Interviewer: The target is a SpoVT-AbrB domain-containing protein from Comamonadaceae: MPTVTVSSKFQVVIPQTIREQMAIEPGARFSVVRHGKAIELIPVPTLEELQAELRGIPTDIVDDPERF

The starting antibody Fv, numbered sequentially along each chain, is: VH: QVQLQESGPGLVKPSQTLSLTCSFSGFSFKTGFSLVGWIRQPSGKGLEWLAHIDYTGSATYNPSLKSRLTISKDTSKNQVSLKITSVTAADTAVYFCARIRRIIYVLSSWGQGTLVTVSS VL: DIQMTQSTSSLSASVGDRVTITCRASQSIDNYLNWYQQKPGKAVKLLIYWASKLYSGVPSRFSGSGSGTDYTLTISSLQQEDFATYFCQQSYDSAITFGQGTKLEIK

Structure prediction before any mutation:
């Protein structure tokens, strides 16, 4: 199980094994969510895929980190 | 509009397997932003979370019930299913499915529930 | 696992009253506390998330407060449609747990 150390600038490197398993490329985007004591990284699809996923989805909440 | 609807057997005999299906619409179950979960409520009692699942099939279970629970998904049909093995009278409850908005971890939309009675 | 306790199972009140419902966690949950409303035959409705944030479409007479282990839901002026059962729920742990509920009844 890979471990990472937070740098003095609060950066982490996603371990190579995980980058390969999830096919993460440079420029990939993630939503960052705190869940108790854990930090979750949720892949954000491309704008086109996001628009397709949101098409016809009514929601009362815009997913905006500044609102939380 | 977000809608979820539970479907279940109504009556199940002790020791059998209880199977439930949640059909939903109005939100994407093709990204990690929504989970679908199951909650139950015995008559006149509180709510008990059972499990939830993401679109990849990654599941989280209530630890006290994990050995009897199986949650699964069919993303193309917008369905999530739950099985509870070896049921007893303690499993008699109204069963709800709900959408979990993962960014804020809330059960934002619930179905109206389906009653399952375990009786001989 | 985190136990959520609503010490009052039932409350009687009149339209126009200010009502407060309490919830206590068995450990600090850092404001990862949600409130829900349940009426017979209807889908459960989210009211408050993160202890004090009003969910979209929820009337402003509902508010939440608290920190650490102690949380409250307040209805500033009770309406006829507010007679229901109210549940707290923690989202701090991966094992979701609910309070046992507080039924708000017409006096």
């Amino acid at each position: 199980m890979p471990t990472v150390t937070v740098s003095s600038k609060f950066q982490v490197v996603i371990p190579q094994t995980i980058r390969e398993q999830m096919a993460i490329e440079p420029g990939a985007r993630f939503s960052v969510v705190r869940h108790g004591k854990a930090i979750e990284l949720i892949p954000v699809p491309t704008l086109e895929e996001l628009q397709a996923e949101l098409r016809g989805i009514p929601t009362d909440i815009v997913d905006d980190p500044e609102r939380f | 509009q977000v809608q979820l609807q539970e479907s279940g057997p109504g009556l199940v005999k002790p020791s059998q397997t209880l199977s439930l299906t949640c059909s939903f619409s109005g939100f994407s179950f093709k990204t990690g932003f929504s989970l679908v979960g199951w909650i139950r409520q015995p008559s006149g009692k509180g709510l008990e979370w059972l499990a939830h699942i993401d679109y990849t099939g990654s599941a989280t279970y209530n630890p006290s019930l994990k050995s009897r629970l199986t949650i699964s998904k069919d993303t193309s049909k917008n369905q999530v299913s739950l099985k509870i093995t070896s049921v007893t009278a303690a499993d008699t409850a109204v069963y709800f499915c709900a959408r979990i908005r993962r960014i804020i971890y809330v059960l934002s939309s619930w179905g109206q529930g389906t009653l399952v009675t375990v009786s001989s | 696992d985190i136990q959520m306790t609503q010490s009052t199972s039932s409350l009687s009140a009149s339209v126009g009253d200010r009502v407060t419902i309490t919830c206590r966690a068995s450990q600090s949950i850092d404001n990862y506390l949600n409130w829900y409303q349940q009426k017979p035959g209807k889908a459960v409705k989210l009211l408050i998330y993160w202890a004090s944030k009003l969910y979209s479409g929820v009337p402003s007479r509902f508010s939440g407060s608290g920190s650490g282990t102690d949380y409250t839901l307040t209805i500033s002026s009770l309406q006829q449609e507010d007679f229901a059962t109210y549940f707290c729920q923690q989202s701090y742990d991966s094992a979701i747990t609910f309070g046992q509920g507080t039924k708000l009844e017409i006096k």

Designer: All the structures and binding outcomes here are computer predictions, not measurements.

Interviewer: What does VH Phe33Tyr do?

Designer: VH Phe33, in CDR-H1, rests against target Ser31 and Ile42. Predicted binding is essentially unchanged, so the starting design remains the incumbent. Tyrosine hydrogen bonds to target Ser31 and also reaches Pro45, Leu50 and Glu53. The cost of stripping water from its hydroxyl may offset those gains.

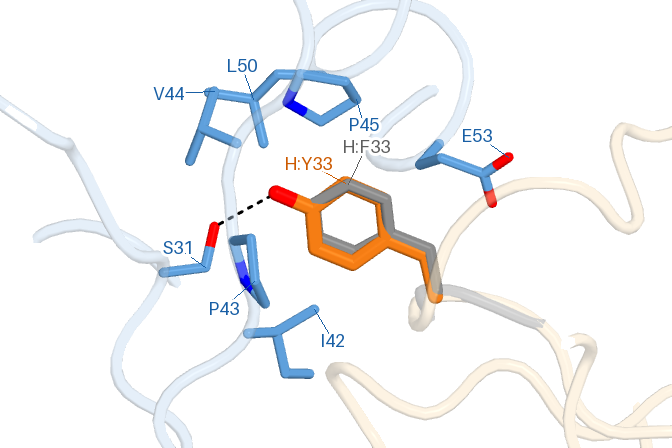
VH Phe33Tyr near target Ser31, Ile42 and Pro45, with the old side chain gray, the new one orange and target residues blue. Dashes in these pictures mark polar contacts in a single prediction; the discussion ignores those that don't recur across predictions.

Interviewer: What about VH Phe27Gly, Phe33Leu and Arg102Phe together?

Designer: VH Phe27 has no stable target contact, VH Phe33 touches target Ser31 and Ile42, and VH Arg102, in CDR-H3, forms a salt bridge with target Glu40 while leaning on Ile42. The design is predicted to bind more weakly. No reliable pose emerges, so contacts cannot explain why.

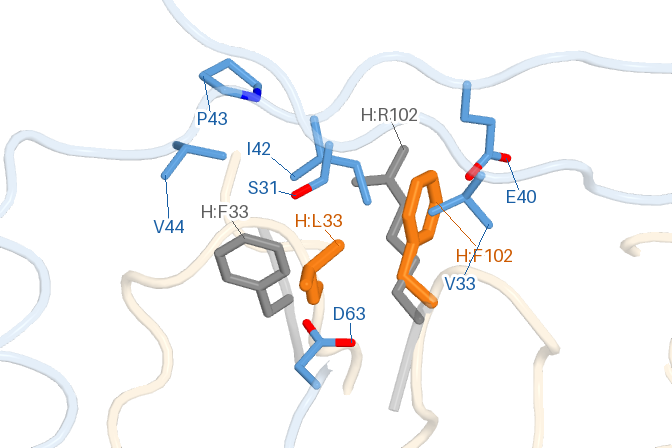
VH Phe33Leu and Arg102Phe, overlaid on the earlier pose near target Ser31, Glu40 and Ile42.

Interviewer: And VL Tyr32Asp?

Designer: VL Tyr32, in CDR-L1, lies against target Arg34 and hydrogen bonds to it. This design is predicted to bind much more tightly and becomes the incumbent. Aspartate forms a salt bridge with that arginine, and VL Tyr92 gains contact with target Lys37. A short, negative side chain probably suits this positive patch.

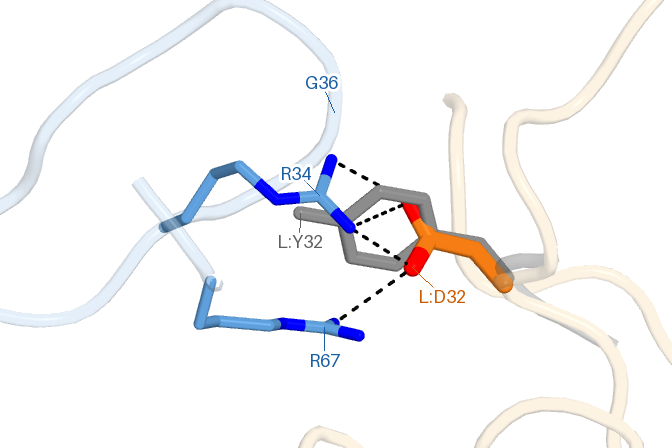
VL Tyr32Asp beside target Arg34, Gly36 and Arg67.

Interviewer: How does VH Arg102Ala fare with VL Tyr49Val and Asp93His?

Designer: VH Arg102 engages target Glu40 and Ile42, framework residue VL Tyr49 touches target Ile61, and VL Asp93, in CDR-L3, grazes target His35. The combination is predicted to bind more weakly. Valine keeps its contact, but alanine only brushes the target and histidine finds no steady partner. The salt bridges from VH Arg102 and VL Asp32 both disappear, which may outweigh new backbone hydrogen bonds to target Arg67.

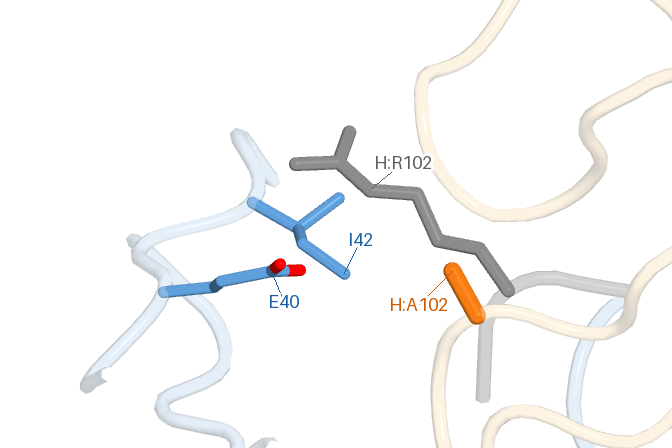
VH Arg102Ala near target Glu40 and Ile42.

Interviewer: What happens with VH Arg102Ala alone?

Designer: Again the arginine starts against target Glu40 and Ile42, and the design is predicted to bind more weakly. Alanine scarcely reaches target Val33 and Ile42, and VH Tyr105 loses a hydrogen bond to target His35. In this background, nothing appears to compensate for the missing polar contacts.

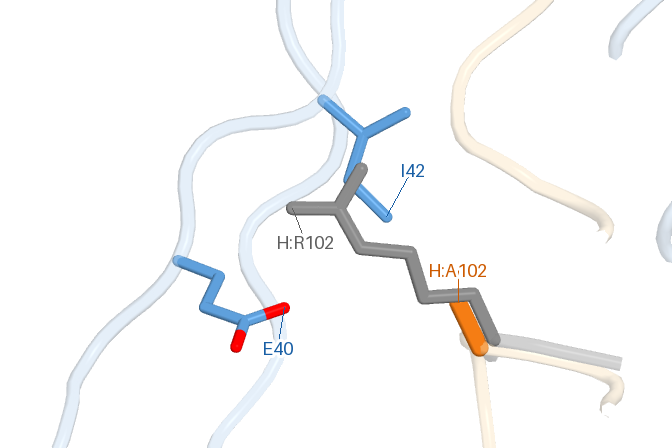
VH Arg102Ala beside target Glu40 and Ile42.

Interviewer: Suppose VH Arg102Ala comes with VL Asp30Ile and Tyr49Val?

Designer: The arginine pairs with target Glu40, VL Asp30 in CDR-L1 skims target Arg34, and VL Tyr49 touches target Ile61. This design is predicted to bind more tightly, and all three substitutions enter the incumbent. Alanine and isoleucine make only glancing contacts, while valine stays on target Ile61.

The notable change is at VH Arg101, which gains a salt bridge with target Glu53 and moves a hydrogen bond from the backbone of target Arg55 to that of Gly56. That rearrangement may explain the gain, though no single substitution can take credit.

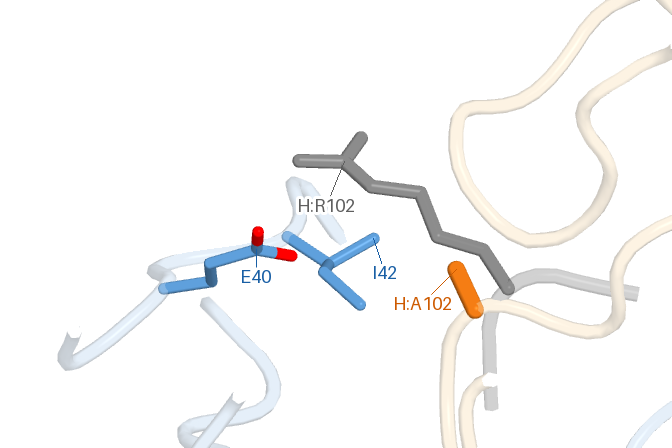
VH Arg102Ala with target Glu40 and Ile42.

Interviewer: What about VH Lys30Arg with VL Ser56Leu and Asp93His?

Designer: Of these, only VL Ser56, in CDR-L2, steadily touches the target, at Pro58. The design is predicted to bind much more weakly. Its pose is too uncertain to reveal a cause.

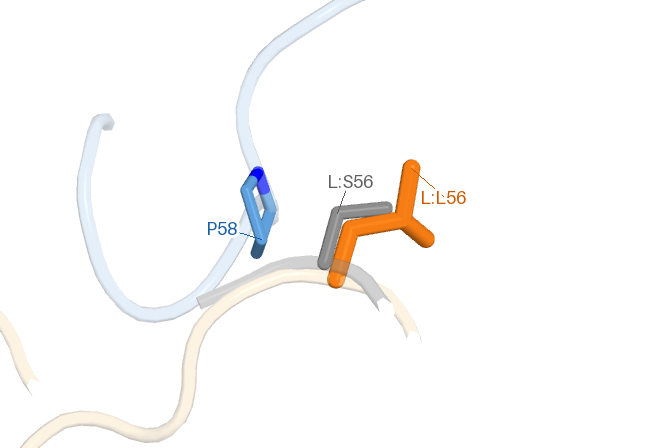
VL Ser56Leu, overlaid on the earlier pose beside target Pro58.

Interviewer: And VL Asp32Glu with Val49Tyr?

Designer: VL Asp32 now forms salt bridges with target Arg34 and Arg67, and VL Val49 sits against target Ile61. With this pair, the antibody is predicted to bind far more weakly. There is no dependable pose. Charge is preserved, so the larger size of either replacement may be the trouble.

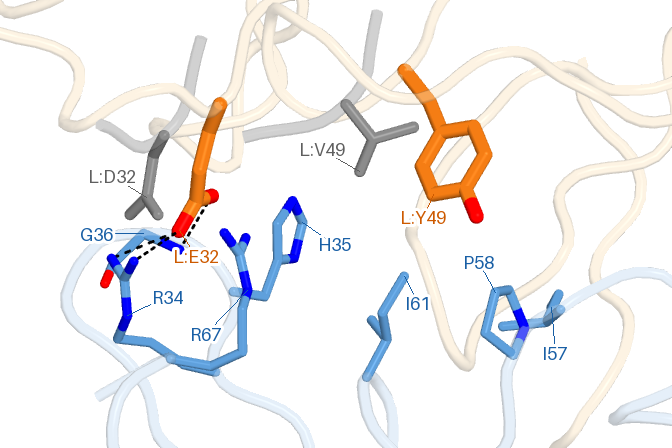
VL Asp32Glu and Val49Tyr near target Arg34, Ile61 and Arg67.

Interviewer: What if VL Val49Tyr comes with VL Ile30Glu?

Designer: The valine contacts target Ile61, and the isoleucine brushes target Arg34 and Arg67. This design is predicted to bind much more weakly. Glutamate gains a salt bridge with target Arg34 and tyrosine still touches Ile61, but VH Arg101 loses its bridge to target Glu53 and its hold on Gly56. That arrangement may matter more than the added charge pair.

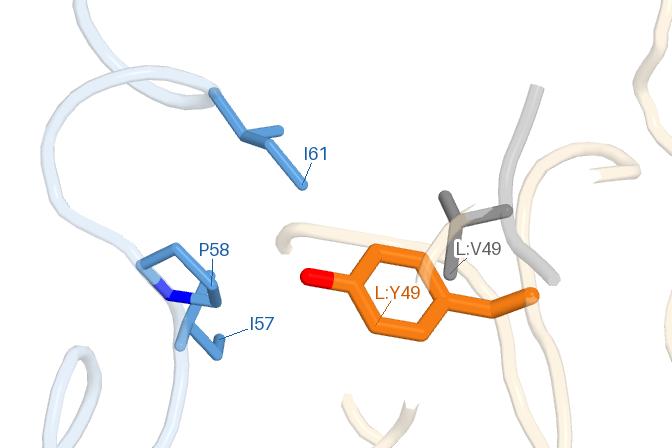
VL Val49Tyr beside target Ile57, Pro58 and Ile61.

Interviewer: How about VH Arg101Leu with VL Leu54Tyr?

Designer: VH Arg101 pairs with target Glu53, hydrogen bonds to the backbone of Glu53 and Gly56, and lies along Gly56 and Ile57. VL Leu54 grazes target Pro58 and Ile61. The design is predicted to bind far more weakly, and its placement is unreliable. Leucine cannot supply arginine's charge or hydrogen bonds, a plausible cause, although the tyrosine may contribute.

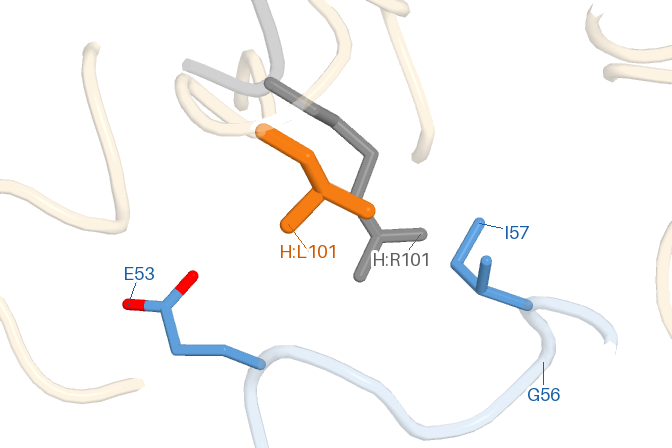
VH Arg101Leu near target Glu53, Gly56 and Ile57.

Interviewer: What do VL Ser56Leu and Ile96Trp do?

Designer: The serine touches target Pro58, while the isoleucine, in CDR-L3, has no consistent target contact. Predicted to bind more tightly, this design becomes the incumbent. Leucine stays on target Pro58, and tryptophan has no steady contact either. Elsewhere, VH Ala102 gains a backbone hydrogen bond to target His35, VH Phe33 reaches target Val44, and VL Ile30 settles against target Arg34. Leucine may suit the nonpolar proline, or tryptophan may adjust neighboring loops, but their effects are not separated.

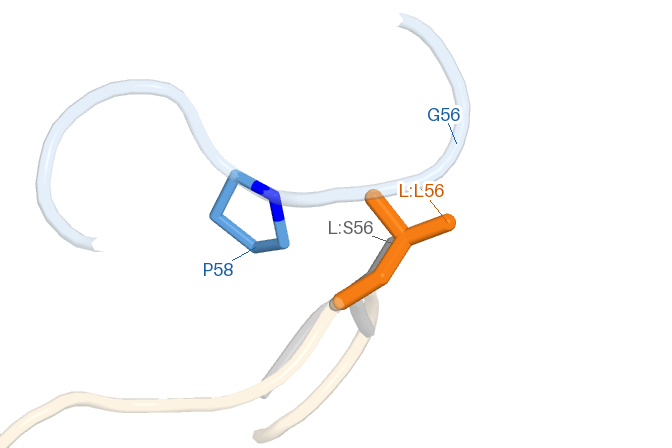
VL Ser56Leu beside target Gly56 and Pro58.

Interviewer: And VH Ala102Gly?

Designer: The alanine's backbone hydrogen bonds to target His35. With glycine, the design is predicted to bind much more weakly. That bond survives, but VH Phe33 loses target Val44 and VL Ile30 loses target Arg34. Glycine's flexibility probably loosens CDR-H3 and its neighbors.

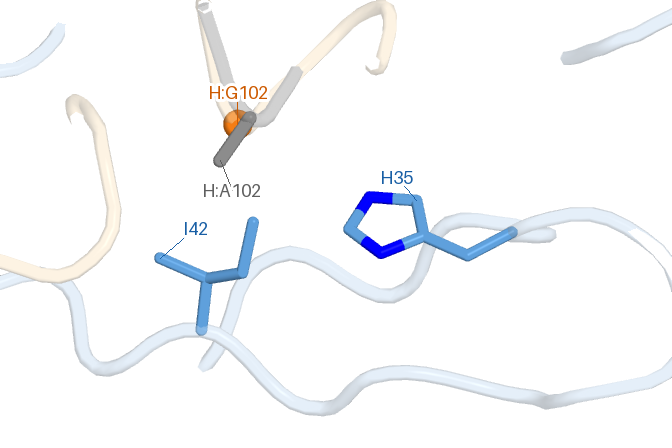
VH Ala102Gly near target His35 and Ile42.

Interviewer: What about VH Arg101Ser with VL Trp50Glu and Tyr55Ile?

Designer: VH Arg101 holds target Glu53, Gly56 and Ile57. In CDR-L2, VL Trp50 covers target Ile61, Arg67 and Phe68, and VL Tyr55 meets target Pro58. The design is predicted to bind far more weakly. The pose shifts, and none of the replacements keeps a steady contact. The smaller side chains likely cannot span this surface.

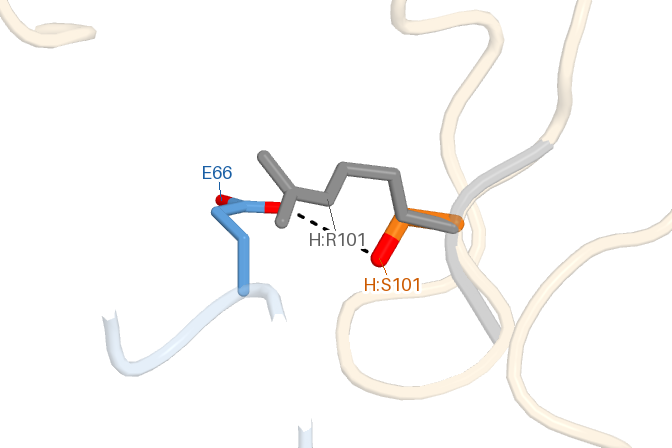
VH Arg101Ser with target Glu66, the old binder overlaid on the new pose.

Interviewer: How does VH Ala102Arg fare with VL Ile30Leu and Val49Tyr?

Designer: The existing residues contact target His35, Arg34 and Ile61, respectively. This combination is predicted to bind much more weakly. Arginine recovers the salt bridge with target Glu40, and leucine adds a backbone hydrogen bond to target Arg34, but tyrosine only skims target Gly56 through Pro58. VH Arg101 again loses its bridge to target Glu53 and its bond to Gly56. That loss accompanies both interpretable poses restoring VL Tyr49, so the ring may be responsible.

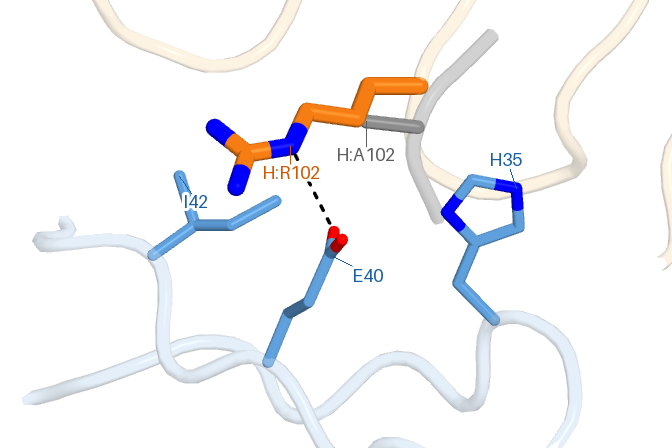
VH Ala102Arg near target His35, Glu40 and Ile42.

Interviewer: And VL Ile30Leu with Asp32Ser?

Designer: The isoleucine rests on target Arg34, and the aspartate pairs with target Arg34 and Arg67. The design is predicted to bind far more weakly. Serine and the leucine backbone hydrogen bond to target Arg34, but the salt bridges vanish, as does the bond from VH Ala102 to target His35. Losing the negative charge is the likely cost, though leucine may share the blame.

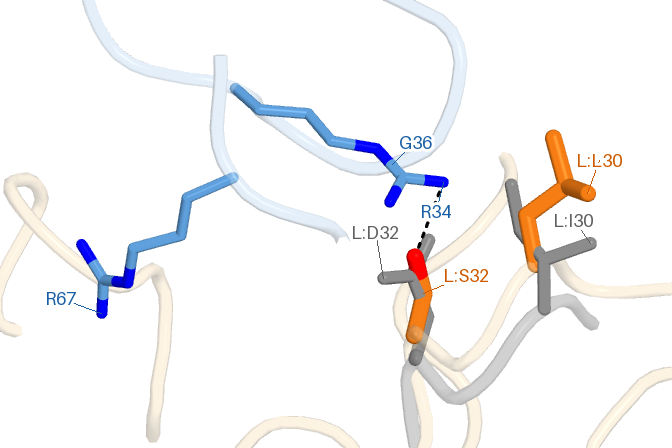
VL Asp32Ser and Ile30Leu beside target Arg34, Gly36 and Arg67.

Interviewer: What about VH Tyr105Ala with VL Tyr55Phe and Asp93Glu?

Designer: VH Tyr105 lies against target His35, VL Tyr55 touches target Pro58, and VL Asp93 now forms a salt bridge with target Lys37. The design is predicted to bind much more weakly. Alanine and phenylalanine keep their respective contacts, but glutamate loses the bridge, and VL Tyr92 loses its backbone hydrogen bond with target Lys37. A loosened CDR-L3 may contribute, though the substitutions are not tested separately.

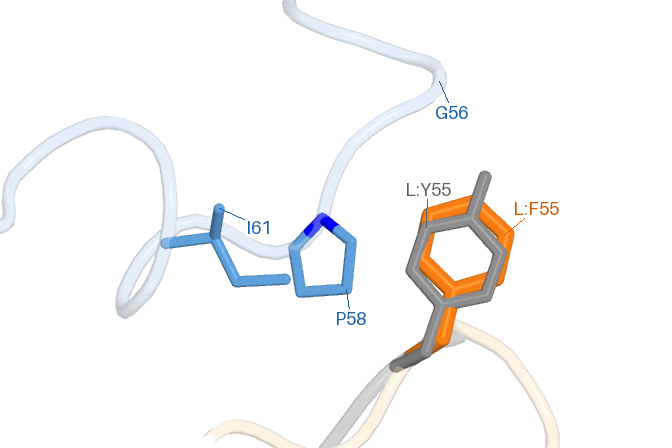
VL Tyr55Phe near target Gly56, Pro58 and Ile61.

Interviewer: Which design is best overall?

Designer: The incumbent carries VH Arg102Ala and VL Asp30Ile, Tyr32Asp, Tyr49Val, Ser56Leu and Ile96Trp, and is predicted to bind much more tightly than the start. Its sequence is: VH: QVQLQESGPGLVKPSQTLSLTCSFSGFSFKTGFSLVGWIRQPSGKGLEWLAHIDYTGSATYNPSLKSRLTISKDTSKNQVSLKITSVTAADTAVYFCARIRAIIYVLSSWGQGTLVTVSS VL: DIQMTQSTSSLSASVGDRVTITCRASQSIINDLNWYQQKPGKAVKLLIVWASKLYLGVPSRFSGSGSGTDYTLTISSLQQEDFATYFCQQSYDSAWTFGQGTKLEIK

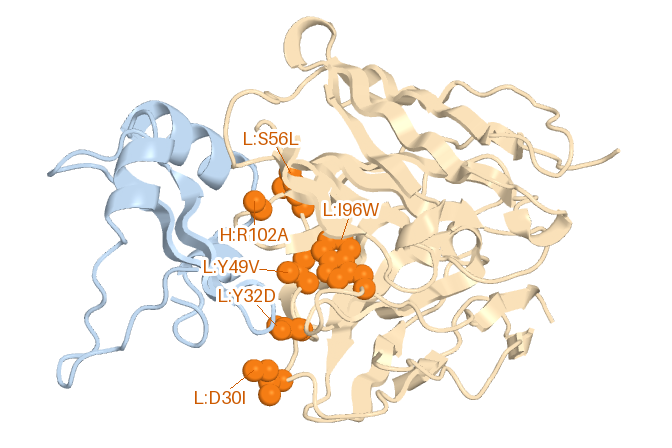
The final complex, with the target pale blue, the binder pale orange and the substituted side chains as orange spheres.

Interviewer: What does this target want from a binder?

Designer: The predictions favor well-placed charges around a nonpolar patch. The clearest case is a short acid, VL Asp32, facing target Arg34 and Arg67. VL Asp93 pairs with target Lys37, and VH Arg99 and Arg101 with target Glu53.

They also favor aliphatic and aromatic cover: VH Ile103 and Ile104 on target Ile57, VL Tyr55 and Leu56 on target Pro58, VL Val49 and Trp50 on target Ile61, and VH Phe33 on target Ile42, Val44 and Leu50. VH Ala102 is favored only alongside other substitutions.

They argue against glycine at VH position 102 and, less directly because the substitutions come in groups, against replacing VL Asp32 or VH Arg101, or restoring VL Tyr49. An extra salt bridge appears to be a poor trade when the contacts of VH Arg101 are disturbed.